# Side-chain swaps in a minibinder against a DUF2922 domain-containing protein

The target is a DUF2922 domain-containing protein from Eubacteriales.

Target sequence: MAITTKKVLRMTFSNAAGKAVTISLNQPKEGITVAEIESVMDQIISKDIFFTSGGGLVSKRDIKIVDTTTEDLYEQPEG

Starting binder sequence: EELDFEVEFDGDLSSINELAAKVQLVQLHFKNLSERVQKKIEEILDILEEAKKSGESEEEIVEKFKEAFEEFKEAIKEE

Co-folded model of the target and the binder:
Amino acid sequence: MAITTKKVLRMTFSNAAGKAVTISLNQPKEGITVAEIESVMDQIISKDIFFTSGGGLVSKRDIKIVDTTTEDLYEQPEG
Amino acid sequence: EELDFEVEFDGDLSSINELAAKVQLVQLHFKNLSERVQKKIEEILDILEEAKKSGESEEEIVEKFKEAFEEFKEAIKEE
């Protein structure tokens, strides 16, 4: 039985048009804190370098870590 | 490449946004970035911010980003 886990950090912003825009980071570092995430999100807002159809990213909306656990129920027997 | 972590930008053009996201999110992926690397991140972000404010095309911004990105990669290697 093989079990794999995967974390994705999802940071959701509001753009100038009020639409939600999500940036996802695969495999965030272990021990990451909300304070670190908020600080980076604030920097993203301040620099305003992303291109979205609704303008720049102007505020933080949501922070999630999504854990995905995959269990392989069939594998070829090991030698 | 040492910066081969995955970033996804929801529902938008991915080329420049993906590159910009990698620079802004590297500190959420790697545990220990030196002050020198963090300073290089700031410099790259300032270059991109200025290019966007100047109304440069996405292609021109990608070119400026690639030049600055090489300096960033050098700074990471010196750790």

All structures and binding changes described here are computational predictions, not measurements.

1. The first variant carries Leu19→Ile and Glu49→Ser, and its predicted affinity is higher than that of the starting binder. Position 19, in the binder's first helix, has no steady target contact with either residue. In the second helix, Glu49 rests against target Lys47, whereas the shorter Ser49 hydrogen-bonds to that lysine's backbone. The new bond may explain the gain, though the swaps are not tested separately. This variant becomes the template, the best design so far, on which further swaps are made.

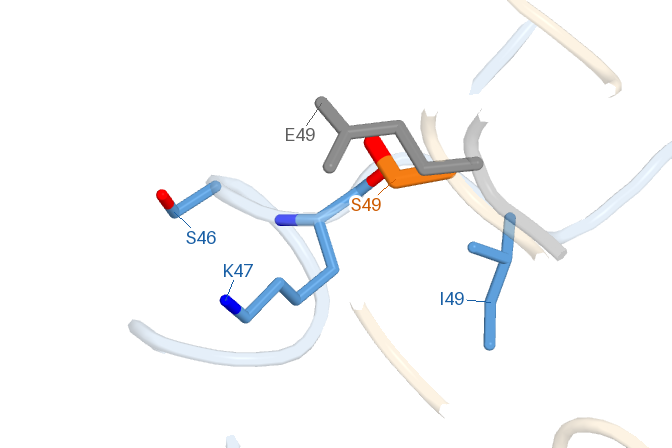
Glu49→Ser beside target Ser46, Lys47 and Ile49, with the old side chain in gray, the new one in orange and target residues in blue. Here and below, any dashes link polar atoms that lie close in one sampled model; the description keeps to bonds found in a majority of the models.

2. Combining Phe9→Ile, Asp10→Tyr, Leu28→Tyr and His29→Gln gives a variant that underperforms the template by a wide margin in silico. It cannot be placed reliably on the target, so its contacts are unknown. In the template, Phe9 and Asp10 lie along the target strand spanning Val21 to Ile23, and His29 meets target Leu25 and Gln27. Leu28 sits among target Met11, Ile32, Glu36, Ile37 and Val40. A tyrosine may be too large for that mostly nonpolar site, but no single swap can be blamed.

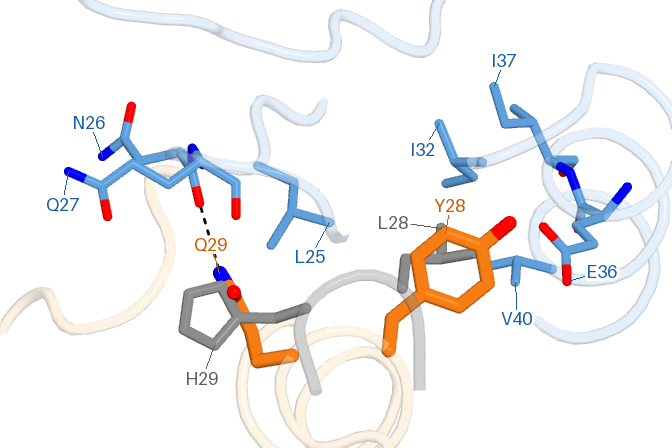
Leu28→Tyr and His29→Gln near target Leu25, Gln27, Ile32, Ile37 and Val40.

3. With Glu6→Asn, Glu8→Asp, Phe9→Leu and Leu25→Glu, predicted affinity is much lower. The template's first strand pairs with the target through backbone hydrogen bonds, from Glu6 to target Asn26 and from Glu8 to target Ser24. In the variant the binder shifts and these bonds disappear, while Leu9 keeps none of the phenylalanine's contacts. Glu25 trades target Met11 for target Leu25, bringing a charge to a nonpolar surface. Binder Leu3 finds a backbone bond to target Thr22, but this apparently does not compensate.

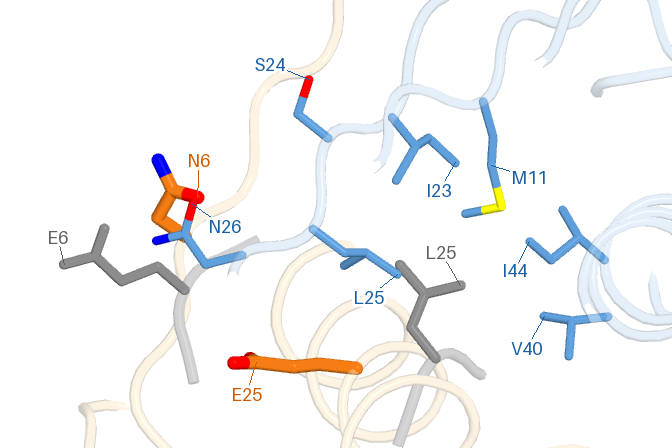
Glu6→Asn and Leu25→Glu with target Met11, Ile23, Ser24, Leu25 and Asn26.

4. His29→Tyr alone outperforms the template in silico. At this position in the first helix, both rings lie against target Leu25 and Gln27, and the tyrosine gives up the histidine's hydrogen bond to the backbone of target Gln27. The larger ring may cover this surface well enough to outweigh the lost bond. Tyr29 is carried forward.

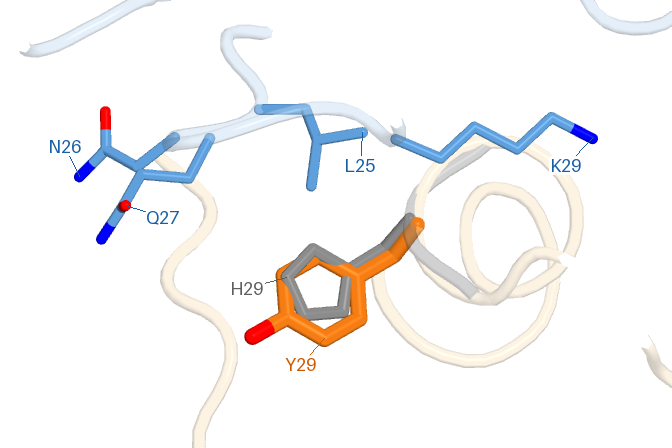
His29→Tyr beside target Leu25, Asn26, Gln27 and Lys29.

5. Asn17→His, Leu25→Ile, Leu28→Lys and Phe30→Asn together make predicted affinity far lower. No dependable binding arrangement emerges. In the template, Asn17 hydrogen-bonds to the backbone of target Phe51, Leu25 touches target Met11, and Phe30 only grazes target Lys29. Lys28 would put a charge into the largely hydrophobic site that Leu28 fills. That is a plausible cause, although the other swaps may contribute.

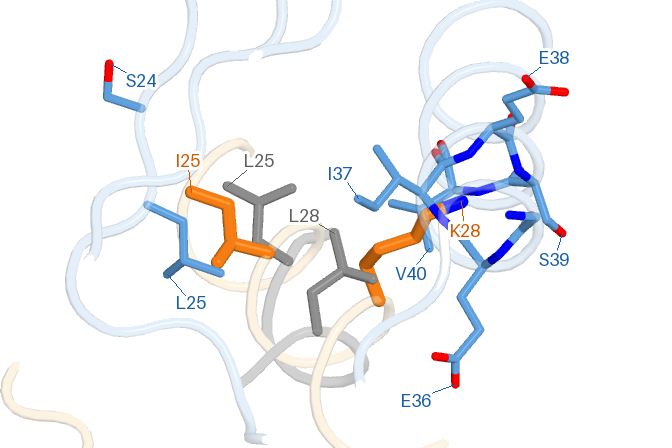
Leu28→Lys and Leu25→Ile, with the variant laid onto the earlier design's pose, near target Leu25, Glu36, Ile37 and Val40.

6. The single swap Phe9→Val underperforms in silico. From the binder's first strand, Phe9 reaches target Val21, Ile23, Phe50 and Thr52, spanning a strand and a neighboring loop. The smaller valine reaches only Ile23, probably leaving part of this patch uncovered. The template retains Phe9.

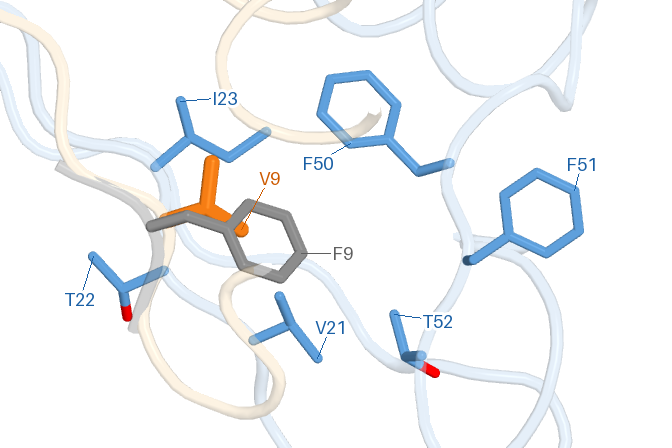
Phe9→Val with target Val21, Ile23, Phe50 and Thr52.

7. When Phe9→Val is accompanied by Asp10→Ser, Ile16→Gln and Glu56→Lys, predicted affinity is higher than the template's. Val9 now touches target Phe50 as well as Ile23. Ser10 keeps the backbone pairing with target Thr22, adds a hydrogen bond to that residue's backbone and contacts target Val21. Gln16 lies against target Phe51, as the isoleucine did, and position 56 stays clear of the target. Binder Leu25 also gains contact with target Ile23, while Asn17 loses its contact with target Phe50.

Since valine alone is unfavorable, the gain must depend on its companions. Ser10 is a reasonable candidate, but it is not tested by itself. All four swaps enter the template.

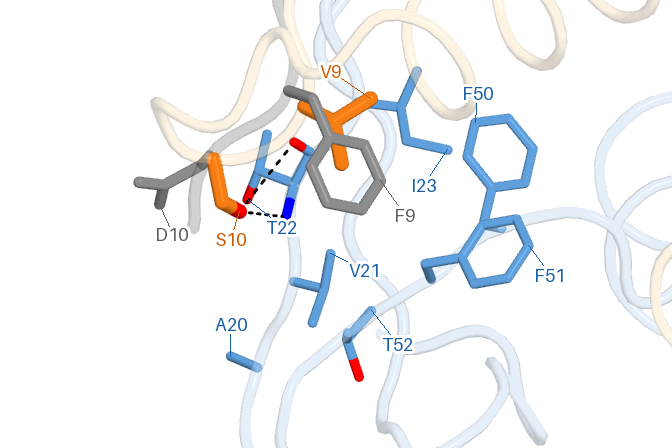
Phe9→Val and Asp10→Ser with target Val21, Thr22, Ile23 and Phe50.

8. A variant with Gln27→Pro and Glu42→Gln falls far below the template in predicted affinity. Pro27 keeps the backbone hydrogen bond to target Lys29 but lacks the glutamine's bond to target Gln43. Gln42, in the second helix, still bonds to target Gln43, but being neutral it cannot maintain the salt bridge with target Lys47. Either loss could matter, and this pairing does not separate them.

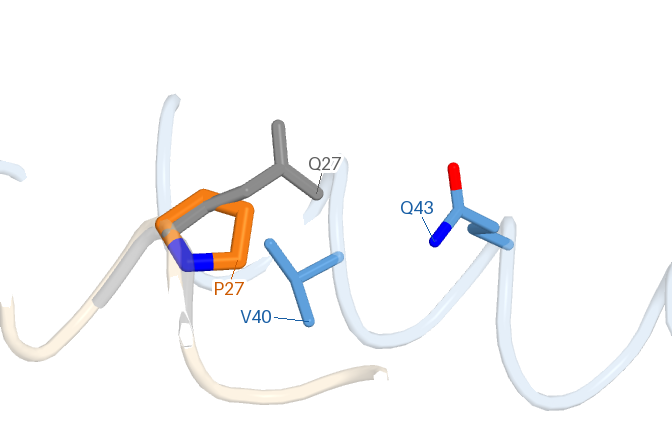
Gln27→Pro near target Val40 and Gln43.

9. Gln24→Ala underperforms heavily in silico. Gln24 extends from the first helix to hydrogen-bond with the backbone of target Ile44, and it lies against target Ile44, Ile49 and Phe50. Alanine retains only the contact with Ile44, and binder Leu48 also loses touch with target Ile49. The site appears to need a side chain long enough to fill it, with a polar tip for the target's backbone.

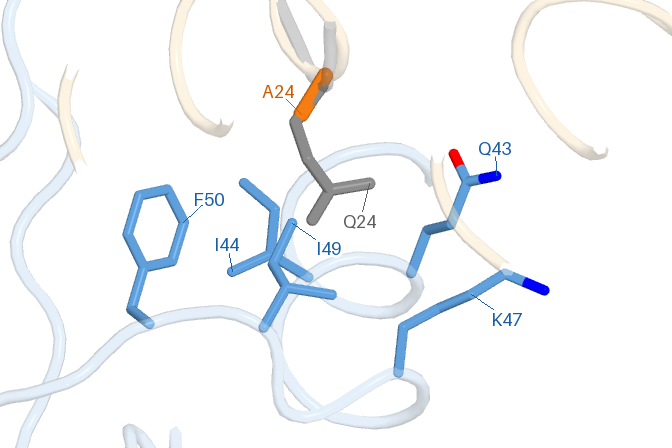
Gln24→Ala with target Ile44, Ile49 and Phe50.

10. Gln27→Pro, now by itself, again gives a much lower predicted affinity. The backbone bond to target Lys29 survives and the bond to target Gln43 does not. Proline also lacks a backbone NH and may strain the end of the first helix. New contacts from binder Asp12 to target Thr52 and Ser53 do not make up the difference. This swap is therefore enough to cause a large predicted loss without Glu42→Gln.

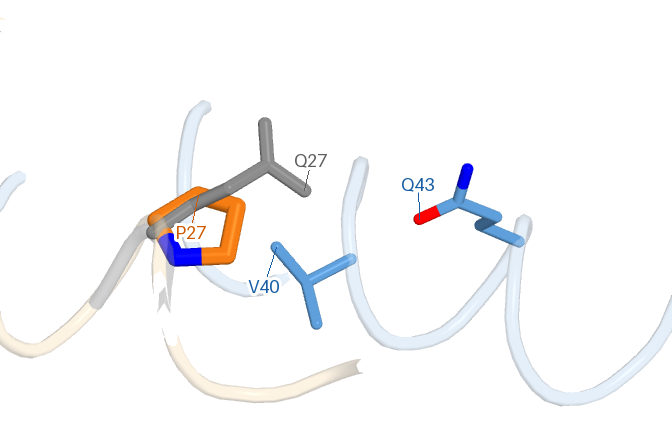
Gln27→Pro on its own, with target Val40 and Gln43.

11. For Phe5→Asn, predicted affinity is far lower. Phe5 sits in the loop just before the binder's first strand and leans on target Leu25, whereas the small, polar asparagine only brushes target Asn26. Binder Tyr29 also loses its contact with target Gln27. The phenylalanine may both cover the target's leucine and help hold this end of the interface together.

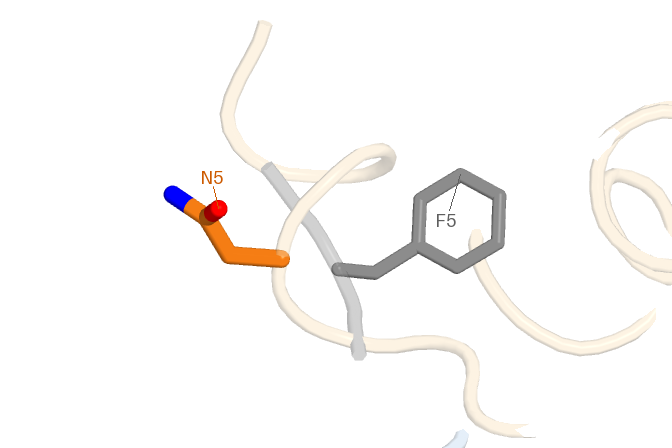
Phe5→Asn, with the old binder laid onto the new pose and no target residue close enough to be drawn.

12. Leu45→Gln yields a variant that greatly underperforms the template in silico. Both side chains lie against target Lys47, so the direct contact does not explain the result. Elsewhere, the salt bridge from binder Glu42 to that lysine disappears, as does the contact from Tyr29 to target Leu25. Leucine may suit the nonpolar stem of the lysine better and help position it for the salt bridge.

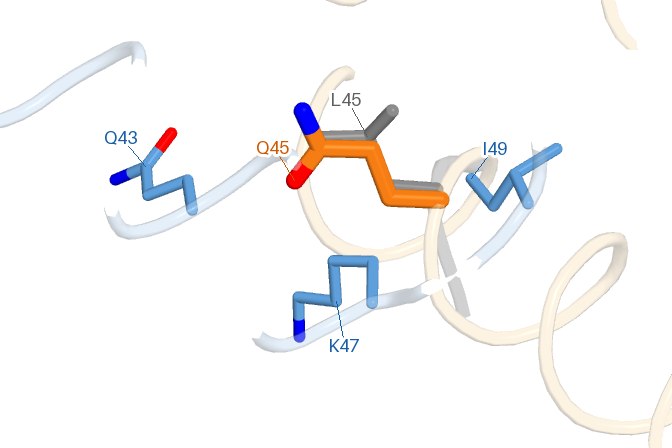
Leu45→Gln beside target Gln43, Lys47 and Ile49.

13. Predicted affinity is much lower after Leu25→Val. Binder Leu25 rests on target Met11 and Ile23, while valine makes only marginal contact with these and with target Leu25, Val40 and Ile44. Valine is still hydrophobic, but it is shorter and less favorable in a helix. Reach and shape thus seem to matter here as well as nonpolar character.

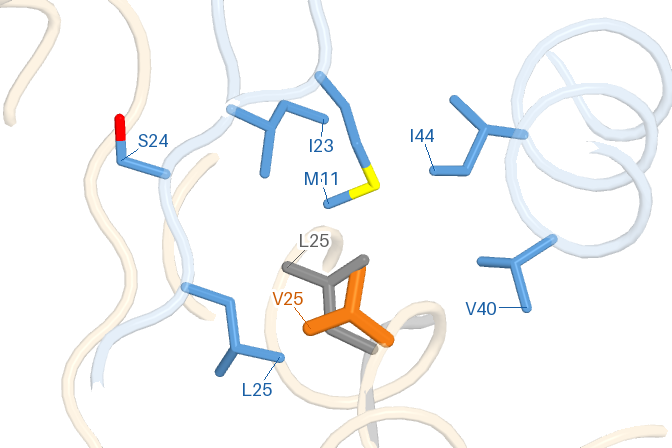
Leu25→Val among target Met11, Ile23, Leu25, Val40 and Ile44.

14. The Glu6→Pro variant underperforms by a large margin in silico. Glu6 engages target Asn26 through both its backbone and its side chain, and proline has no steady target contact. Without a backbone NH, proline is poorly suited to strand pairing. Binder Glu8 picks up a hydrogen bond to target Asn26, but the neighboring contact between Phe5 and target Leu25 is lost.

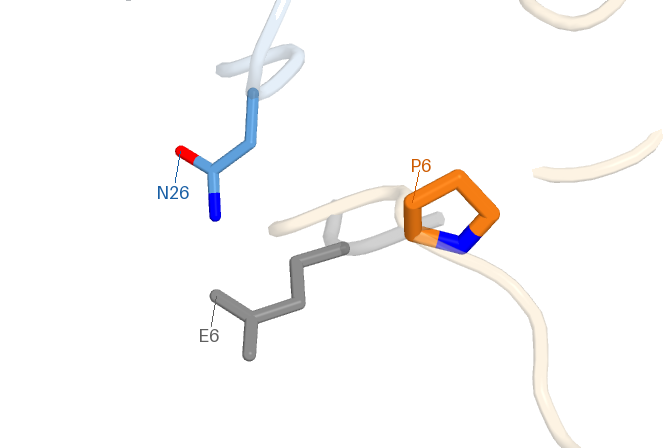
Glu6→Pro next to target Asn26.

15. Glu6→Leu also leaves predicted affinity far below the template's. Leucine preserves the backbone pairing with target Asn26 and still lies against it, but cannot form the side-chain hydrogen bond. Binder Leu25 also loses contact with target Ile23. Backbone pairing alone seems insufficient at this position, which suggests that the glutamate's polar tip contributes.

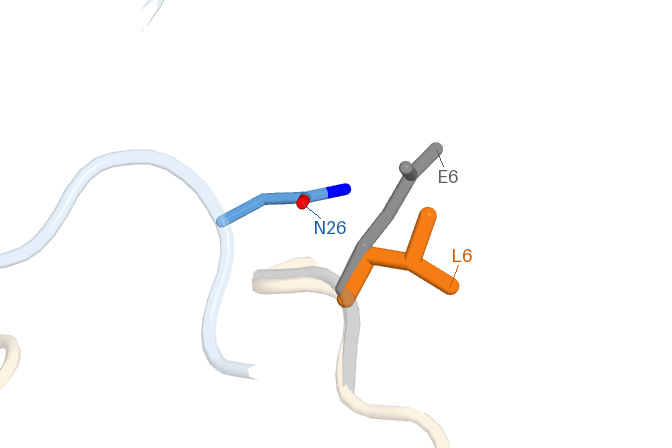
Glu6→Leu next to target Asn26.

16. With Glu42→Gln and Lys73→Met, the variant underperforms sharply in silico. Gln42 hydrogen-bonds to target Gln43 and Lys47, but the salt bridge is gone, and binder Gln27 loses its bond to target Gln43. Position 73, in the third helix, has no steady target contact before or after. The missing charge pair is the more direct explanation, although an indirect effect of Met73 cannot be excluded.

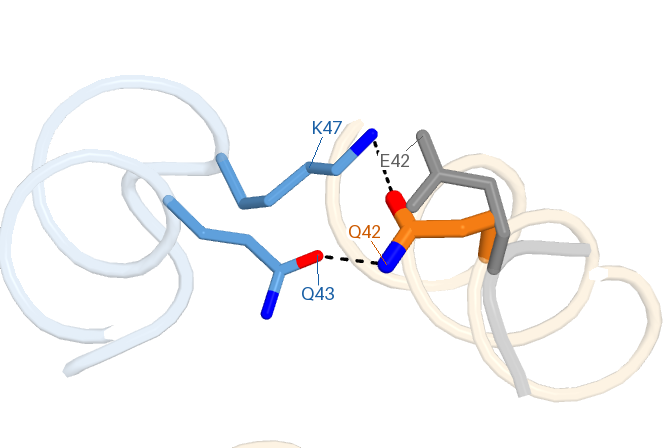
Glu42→Gln with target Gln43 and Lys47.

The best design overall is variant 7, which carries Phe9→Val, Asp10→Ser, Ile16→Gln, Leu19→Ile, His29→Tyr, Glu49→Ser and Glu56→Lys. Its predicted affinity is far higher than that of the starting binder, and its interface is modelled with confidence.

Final binder sequence: EELDFEVEVSGDLSSQNEIAAKVQLVQLYFKNLSERVQKKIEEILDILSEAKKSGKSEEEIVEKFKEAFEEFKEAIKEE

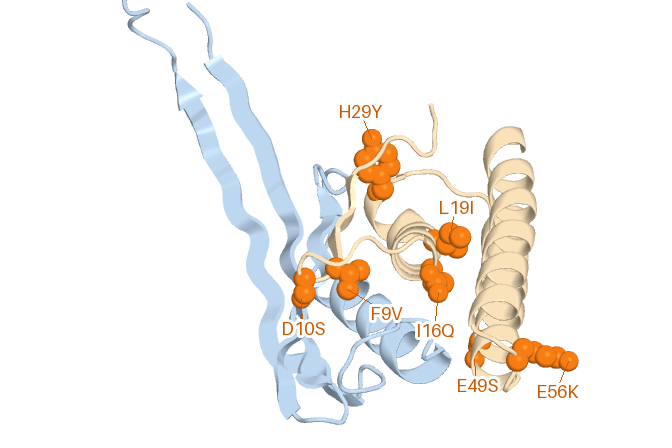
The whole final complex, with the target in pale blue, the binder in pale orange and the side chains that differ from the start as orange spheres.

Against this target, the predictions favor a binder strand that pairs with target Thr22, Ser24 and Asn26. Binder position 6 does best with glutamate, whose side chain also bonds to target Asn26. Valine at position 9 is favored only in combination, alongside Ser10, Gln16 and Lys56. Aromatic rings at binder positions 5 and 29 cover target Leu25.

Along the first helix, the predictions favor leucine at position 25, against target Met11 and Ile23, and retain Leu28 in the site around target Ile32, Ile37 and Val40. Glutamines at positions 24 and 27 supply hydrogen bonds to the backbone of target Ile44 and to target Gln43, respectively. From the second helix, the best design surrounds target Lys47 with acidic Glu42 and Asp46, nonpolar Leu45 and a backbone-bonding Ser49. Binder Asn17, Ala20, Ala21, Leu48, Lys52 and Phe65 meet the target loop from Asp48 to Phe51, though none is tested individually.

The predictions disfavor proline at binder positions 6 and 27, leucine at 6, shorter side chains at 24 and 25, and polar replacements at 5 and 45. Neutralizing Glu42, adding charge at 25 or 28, and enlarging Leu28 also appear unfavorable, but that evidence comes only from combined swaps.